Interviewer: The target is a ryanodine receptor Ryr domain-containing protein from Alphaproteobacteria: MNSDSFQESLNSIARTVHEAVRAWSTAHGQSDIPNWDDAPEWMRASTYESVVRVIENAGMSGRELHQFWVEEKMRDGWQYGPTKSSEARAHPLMIPFDELPVTERLKDDLVVAIVRALTRQEGDILEPVFRPETIND

The starting nanobody, numbered sequentially along its chain, is: QVQLQESGGGLVQPGGSLRLSCAASGSRLLGSIVGWYRQAPGKQREPVAISLLIRFIEYAEPVKGRFTISRDNAQNKVYLQMNSLKPEDTAVYYCWLKNYLTKTESWGQGTQVTVSS

Folding the sequences together gives this model.
Amino acid sequence: MNSDSFQESLNSIARTVHEAVRAWSTAHGQSDIPNWDDAPEWMRASTYESVVRVIENAGMSGRELHQFWVEEKMRDGWQYGPTKSSEARAHPLMIPFDELPVTERLKDDLVVAIVRALTRQEGDILEPVFRPETIND
Amino acid sequence: QVQLQESGGGLVQPGGSLRLSCAASGSRLLGSIVGWYRQAPGKQREPVAISLLIRFIEYAEPVKGRFTISRDNAQNKVYLQMNSLKPEDTAVYYCWLKNYLTKTESWGQGTQVTVSS
Repeated sequence: MNSDSFQESLNSIARTVHEAVRAWSTAHGQSDIPNWDDAPEWMRASTYESVVRVIENAGMSGRELHQFWVEEKMRDGWQYGPTKSSEARAHPLMIPFDELPVTERLKDDLVVAIVRALTRQEGDILEPVFRPETIND
Repeated sequence: QVQLQESGGGLVQPGGSLRLSCAASGSRLLGSIVGWYRQAPGKQREPVAISLLIRFIEYAEPVKGRFTISRDNAQNKVYLQMNSLKPEDTAVYYCWLKNYLTKTESWGQGTQVTVSS
């Protein structure tokens, strides 16, 4: 089944984004973020969803990515809290983009830049450099 | 505990149209590959249309140009618009979802589509 190669391309992009953000955060003195394989499922899913949003909206900015992420978290019952907690559904970055520290705003721009580097633009969407095979197989 | 519920099947004459719907719960479409499979009497279940993302779509050759899959990630629904139906399209149509991260597959119960004069 050839849709598996497309899935692996998206997973590889998500892993790359996660590890880049982890390195960025560490370099700026923030809390340790677990590596991709040790990250909780909600963290991996959140990164994957950000990647998909950028791919499906070629003009996506870091500001817009953050806004969609906040809206989605709110829809899922999350709220602002000073400490990340999946049990409490609380996240410290559920604030407006312009209220984010500069290092956090730049992380959103980094996500967008990485996805674009690993894709190419096809009209109003981005396409991974690896192409899925057809479902006729 | 993903649940998929199809609707929209029925009896239609050749050349007619039907629109199938699938409501998903227990999983968000945004993180999933979704699609439609069908199984005709005496045949194996086969893919009809697969949506990897909103705009990354694959169709089986017999349905290209006649069927259109779409999805609404906000409402958690996937659709199959079937036009120019032929007797050969008669089958039970199944909604299908595969979680991208866990690769877990889920199936609906199926909806019968019958194309007959």

Designer: Every structure and change in binding here is predicted, not measured.

Interviewer: The first trial swaps R28S and F56W into the nanobody. Where does that stand against the start?

Designer: Behind it in predicted binding. R28 in CDR1 forms salt bridges with target E49, E72 and D76, while F56 in CDR2 rests against target F6, I125 and E127. Serine gives up the charge and tryptophan adds bulk. Either could matter, but the variant has no reliable placement to inspect.

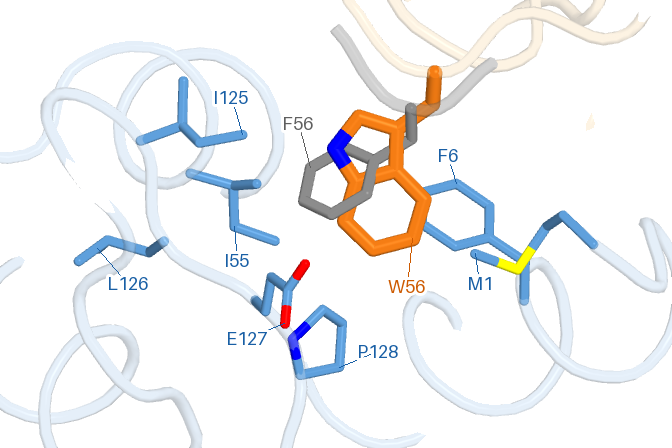
F56W near target F6, I125 and E127, with the old side chain gray, the new one orange and target residues blue. The close-ups each come from a single predicted structure, whose polar contacts are dashed; the text counts only contacts that most of the models share.

Interviewer: Do L30G and Y100R improve, impair or maintain binding?

Designer: They likely impair it greatly. L30 in CDR1 lies against target E49 and V52, and Y100 in CDR3 against target Q7, L10 and Y48. Glycine removes a side chain and arginine brings charge to a partly nonpolar patch. With the pose uncertain, those are only possible causes.

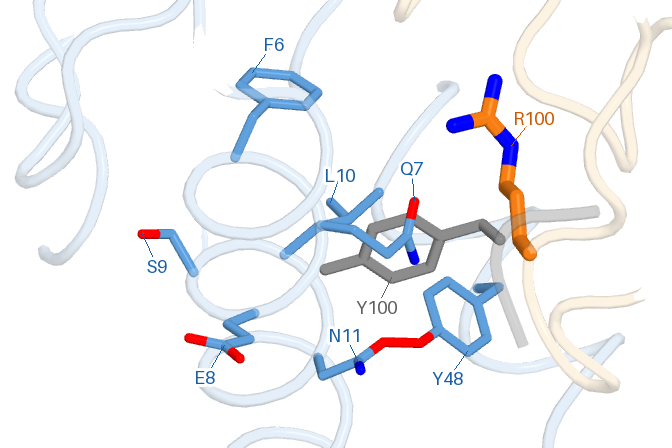
Y100R near target Q7, L10 and Y48.

Interviewer: How would you characterise L53H with E58M, both in CDR2?

Designer: Severely impaired binding is predicted. L53 nestles against target F6, V52 and E56, whereas E58 only grazes target I135. Polar histidine may suit that largely greasy site poorly, though no dependable pose emerges to confirm it.

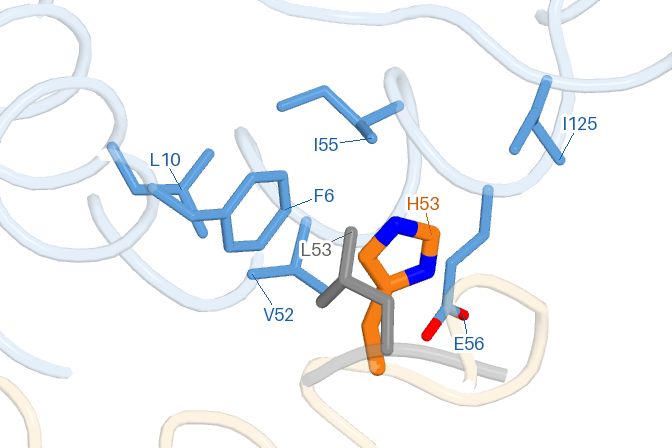
L53H near target F6, V52 and E56.

Interviewer: Where does L53H stand when paired with L52W?

Designer: Behind the start, by prediction. L52, also in CDR2, contacts target S3 and F6, so this replaces both leucines beside F6 with rings. The binding mode is again unresolved. Histidine is common to both setbacks, but is never tested alone.

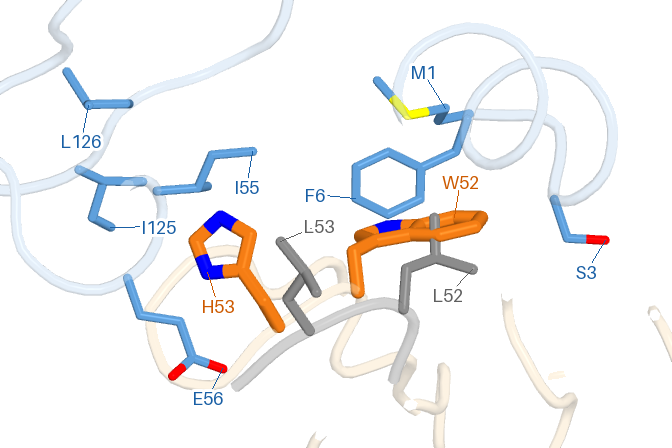
L52W and L53H near target S3, F6 and E56.

Interviewer: What would you estimate for G31I with K98R?

Designer: They likely improve binding greatly, and this becomes the working design. In CDR1, G31 hardly reaches target Y48, while isoleucine lies against both Y48 and E49. In CDR3, R98 keeps lysine's salt bridge to target D4 and adds a hydrogen bond to Q7. Binder R55 also gains a backbone hydrogen bond to target E56, and binder Y100 reaches target F6. Filling a gap and adding hydrogen-bond donors could both contribute.

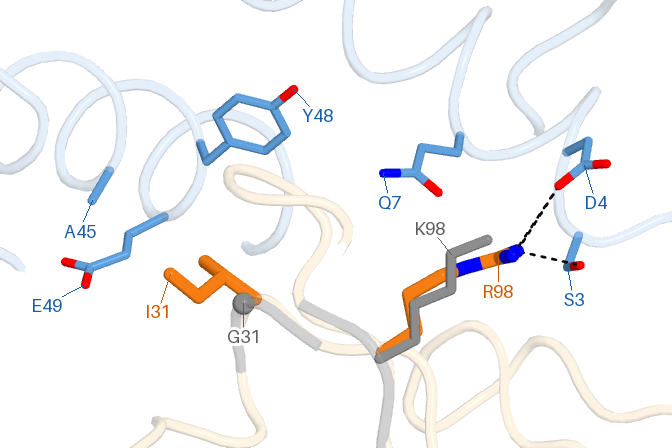
G31I and K98R near target D4, Q7, Y48 and E49.

Interviewer: What is the outcome of Y100S with K103L in CDR3?

Designer: Predicted binding is essentially unchanged, so neither swap is kept. Serine loses tyrosine's contacts with target F6 and L10, but hydrogen-bonds to Q7, Y48 and, through backbone, N11. Position 103 is marginal here as lysine or leucine. Binder L53 picks up target L10 and binder L101 reaches target W36, so new contacts may offset the missing ring.

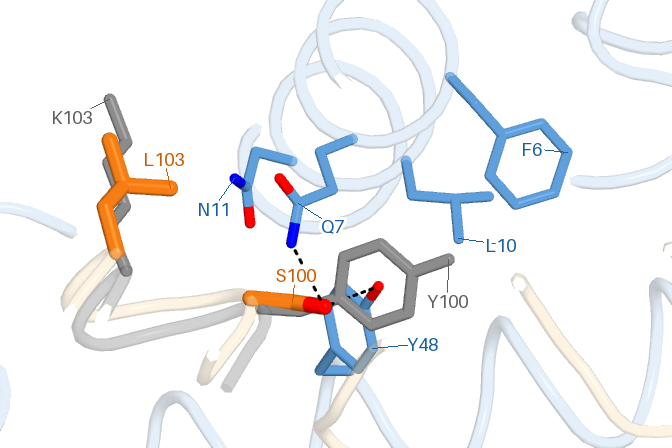
Y100S and K103L near target Q7, N11 and Y48.

Interviewer: Where do F56L and R98P leave us?

Designer: Far behind the working design in the prediction. F56 now spans target F6, I55, I125, E127 and P128, and leucine offers less surface. Proline cannot reproduce R98's bonds to target D4 and Q7, and it constrains the backbone. No trustworthy pose shows which matters more.

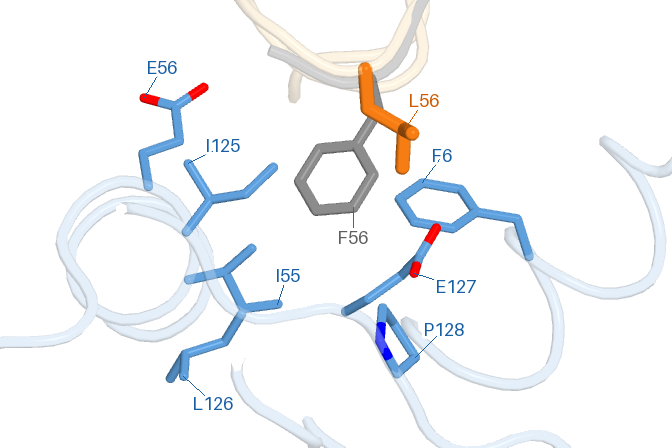
F56L near target F6, I55, I125 and P128.

Interviewer: Do L30H and F56I help or hurt?

Designer: They likely hurt binding. H30 hydrogen-bonds to target E49 but loses leucine's contact with V52. I56 retains target F6 and I125 while letting go of I55, E127 and P128. The new polar bond apparently does not repay the lost packing.

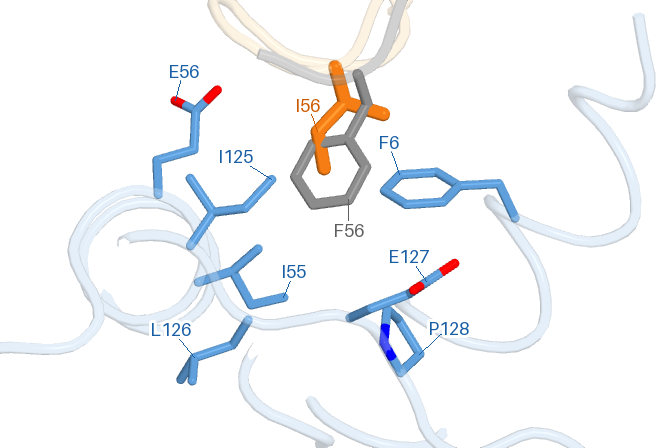
F56I near target F6, I125, E127 and P128.

Interviewer: Characterise I31F with L52N.

Designer: Sharply impaired binding is expected. Phenylalanine puts a rigid ring where I31 fits against target Y48 and E49, and asparagine puts a polar amide where L52 meets target S3 and F6. Either is a plausible mismatch, but the variant cannot be positioned with confidence.

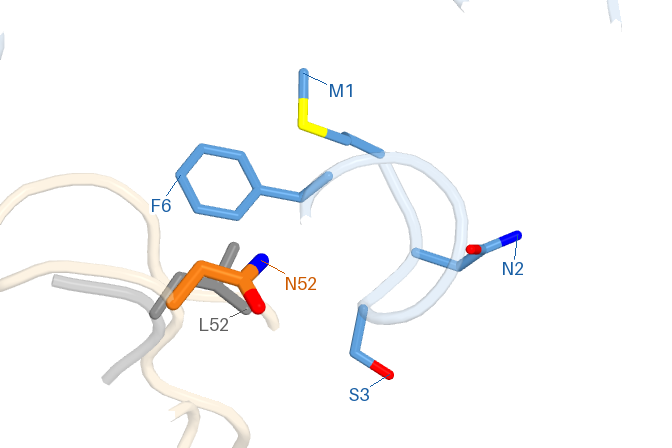
L52N near target S3 and F6.

Interviewer: Where does F56I with E58S stand?

Designer: It is predicted to trail the working design. I56 holds only target F6. S58 trades glutamate's faint contact with target M1 and N2 for a hydrogen bond to the backbone of E133. The nanobody shifts, gaining contacts with target R53 and I135, but its R55 loses target E56, D124 and I125. Both isoleucine variants cover less of this patch, suggesting that phenylalanine's flat ring fits better.

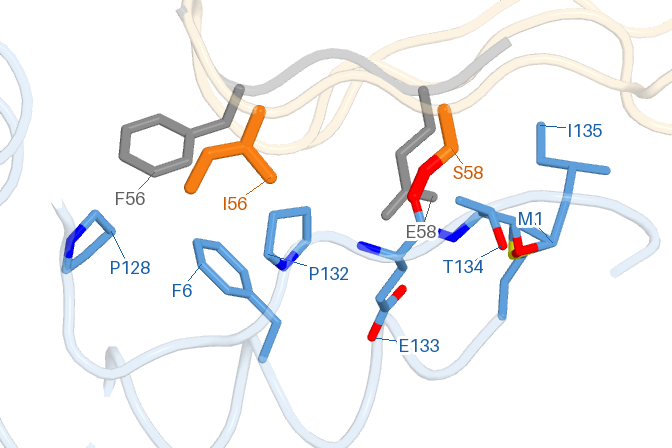
F56I and E58S near target M1, F6 and E133.

Interviewer: What is your estimate for R98N with L101Y in CDR3?

Designer: They likely impair binding. Short, neutral N98 loses the salt bridge to target D4 and the hydrogen bond to Q7. Y101 keeps leucine's contacts with target E41, R44 and Y48, but not A45. The pose moves, and despite some new packing, binder R55 loses its bonds to target E56 and D124. Lost charge pairing may be part of the cost.

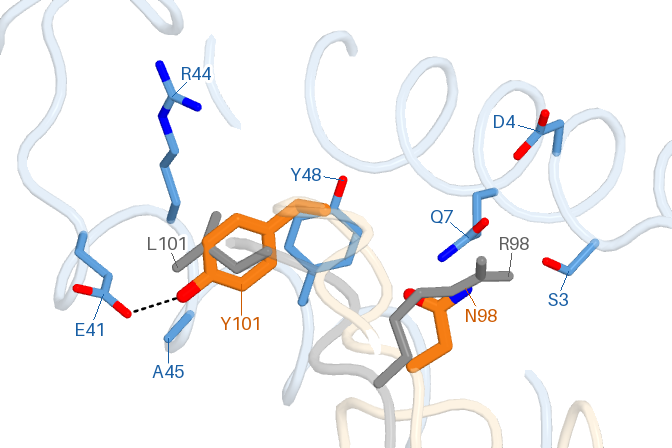
R98N and L101Y near target D4, Q7, R44 and A45.

Interviewer: And the outcome of N99R with Y100F?

Designer: Improved binding is predicted, and the working design takes both CDR3 swaps. N99 only brushes target Q7, whereas arginine makes a backbone hydrogen bond to it and a salt bridge to E41. F100 keeps its own backbone bond to target Q7 and its contacts with L10 and Y48, though it no longer leans on F6 or Q7. Binder I31 also reaches target A45. The new charge pair is a plausible cause, but its effect is not isolated.

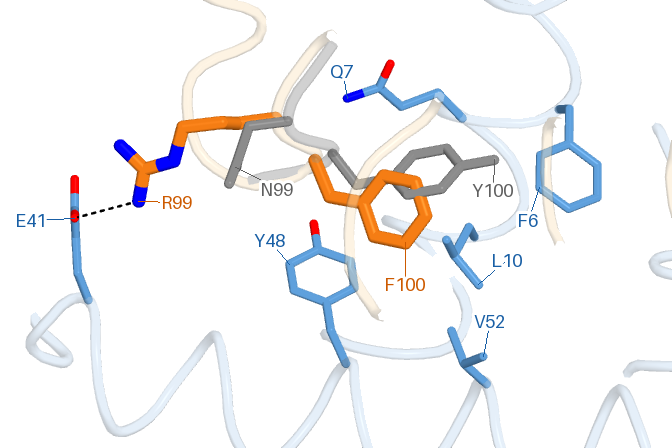
N99R and Y100F near target Q7, L10, E41 and Y48.

Interviewer: How do L101V and K103E compare with that?

Designer: They come out ahead in predicted binding, and both carry forward. Valine keeps target R44, A45 and Y48, adds E41 and makes a backbone hydrogen bond to R44, perhaps because a smaller side chain lets the loop sit closer. E103 stays against target Q7 and adds a hydrogen bond to N11. Binder E58 bonds to the backbone of target M1, although binder I33 and R98 lose their links to Q7.

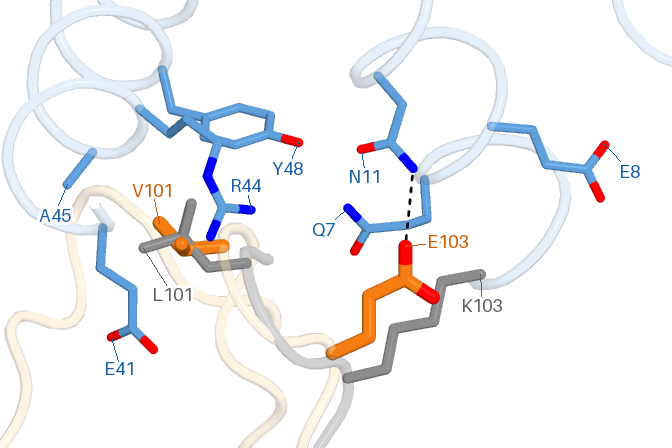
L101V and K103E near target Q7, N11, E41 and R44.

Interviewer: Would R28A with R55H strengthen or weaken binding?

Designer: They likely weaken it. A28 makes no lasting contact, giving up arginine's salt bridge to target E49, though also escaping the like charge of R75. In CDR2, H55 keeps the backbone bond to target E56 but loses the D124 salt bridge and the I125 contact. The nanobody shifts, gaining contacts with target M1 while its F56 leaves I125 and E127. Both arginines may help hold the orientation.

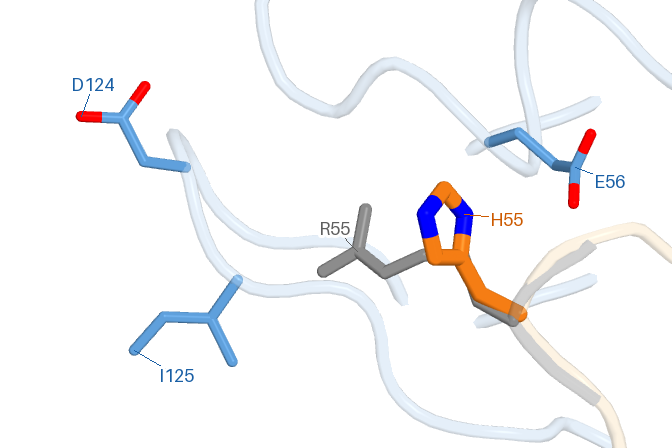
R55H near target E56, D124 and I125.

Interviewer: How would you describe L52I with L53I?

Designer: Impaired binding is predicted. I52 still meets target S3 and F6, and I53 still meets F6, V52 and E56, so their own contacts don't explain it. Binder R55 loses its backbone bond to target E56, and binder F56 loses target I55 and I125, despite gains at target R53 and E41. Branching nearer the backbone may disturb the rest of CDR2.

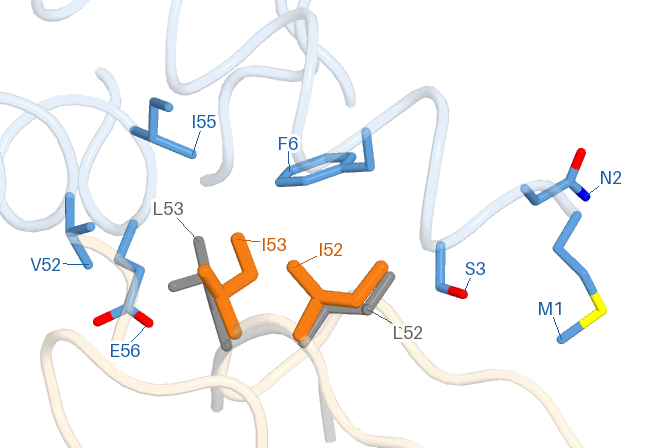
L52I and L53I near target S3, F6, V52 and E56.

Interviewer: Where do I31Y and L52F stand?

Designer: Far behind the working design, as modelled. Y31 keeps target E49 but loses A45 and Y48, and its CDR1 neighbours R28 and L30 both lose E49. F52 adds target N2 to S3 and F6, while binder E58 loses its bond to N2's backbone. The rings may be too bulky, although neither is tested alone.

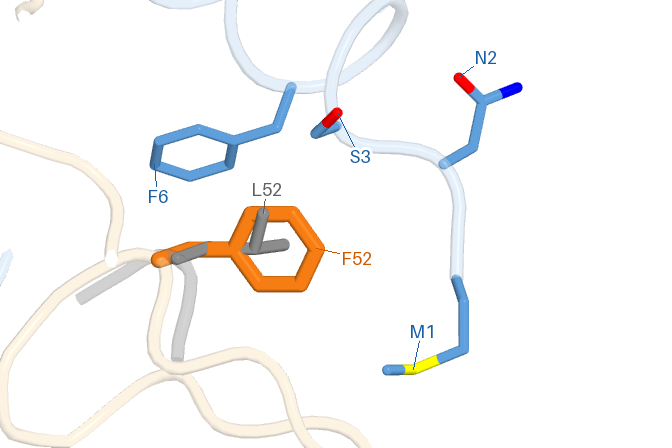
L52F near target N2, S3 and F6.

Interviewer: Which design is best overall?

Designer: The one carrying G31I, K98R, N99R, Y100F, L101V and K103E. It has a confidently modelled interface and is predicted to bind far better than the start: QVQLQESGGGLVQPGGSLRLSCAASGSRLLISIVGWYRQAPGKQREPVAISLLIRFIEYAEPVKGRFTISRDNAQNKVYLQMNSLKPEDTAVYYCWLRRFVTETESWGQGTQVTVSS

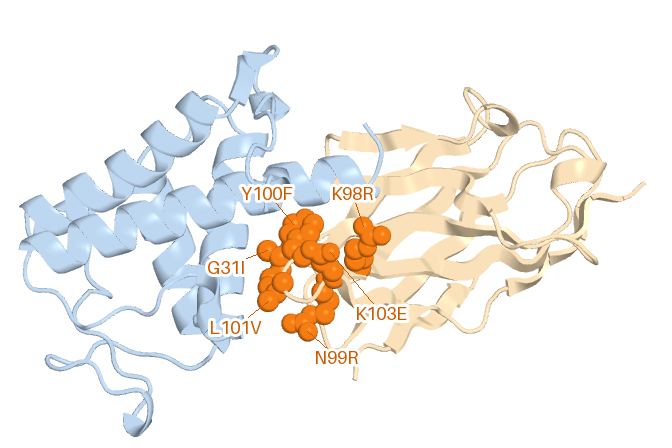
The whole final complex, with the target pale blue, the binder pale orange and side chains that differ from the start as orange spheres.

Interviewer: What does this target want from a binder?

Designer: The predictions favor a nonpolar centre with charge pairs around it. In CDR1, that means L30 against target E49 and I31 against A45, Y48 and E49. In CDR2, it means leucines at 52 and 53 around target F6, and F56 across I55, I125, E127 and P128. Binder arginines at 28, 55, 98 and 99 pair with target E49, D124, D4 and E41, respectively.

In CDR3, they favor compact valine at 101 beside target R44 and glutamate at 103 beside N11. Phenylalanine at 100 covers target L10, Y48 and V52, though a serine variant holds level, so a ring there may be optional.

They disfavor rings at binder positions 31 and 52, polar or isoleucine replacements for the CDR2 leucines, replacing F56, and giving up the charge at 28, 55 or 98. Because every swap comes with a partner, each of these preferences remains an inference.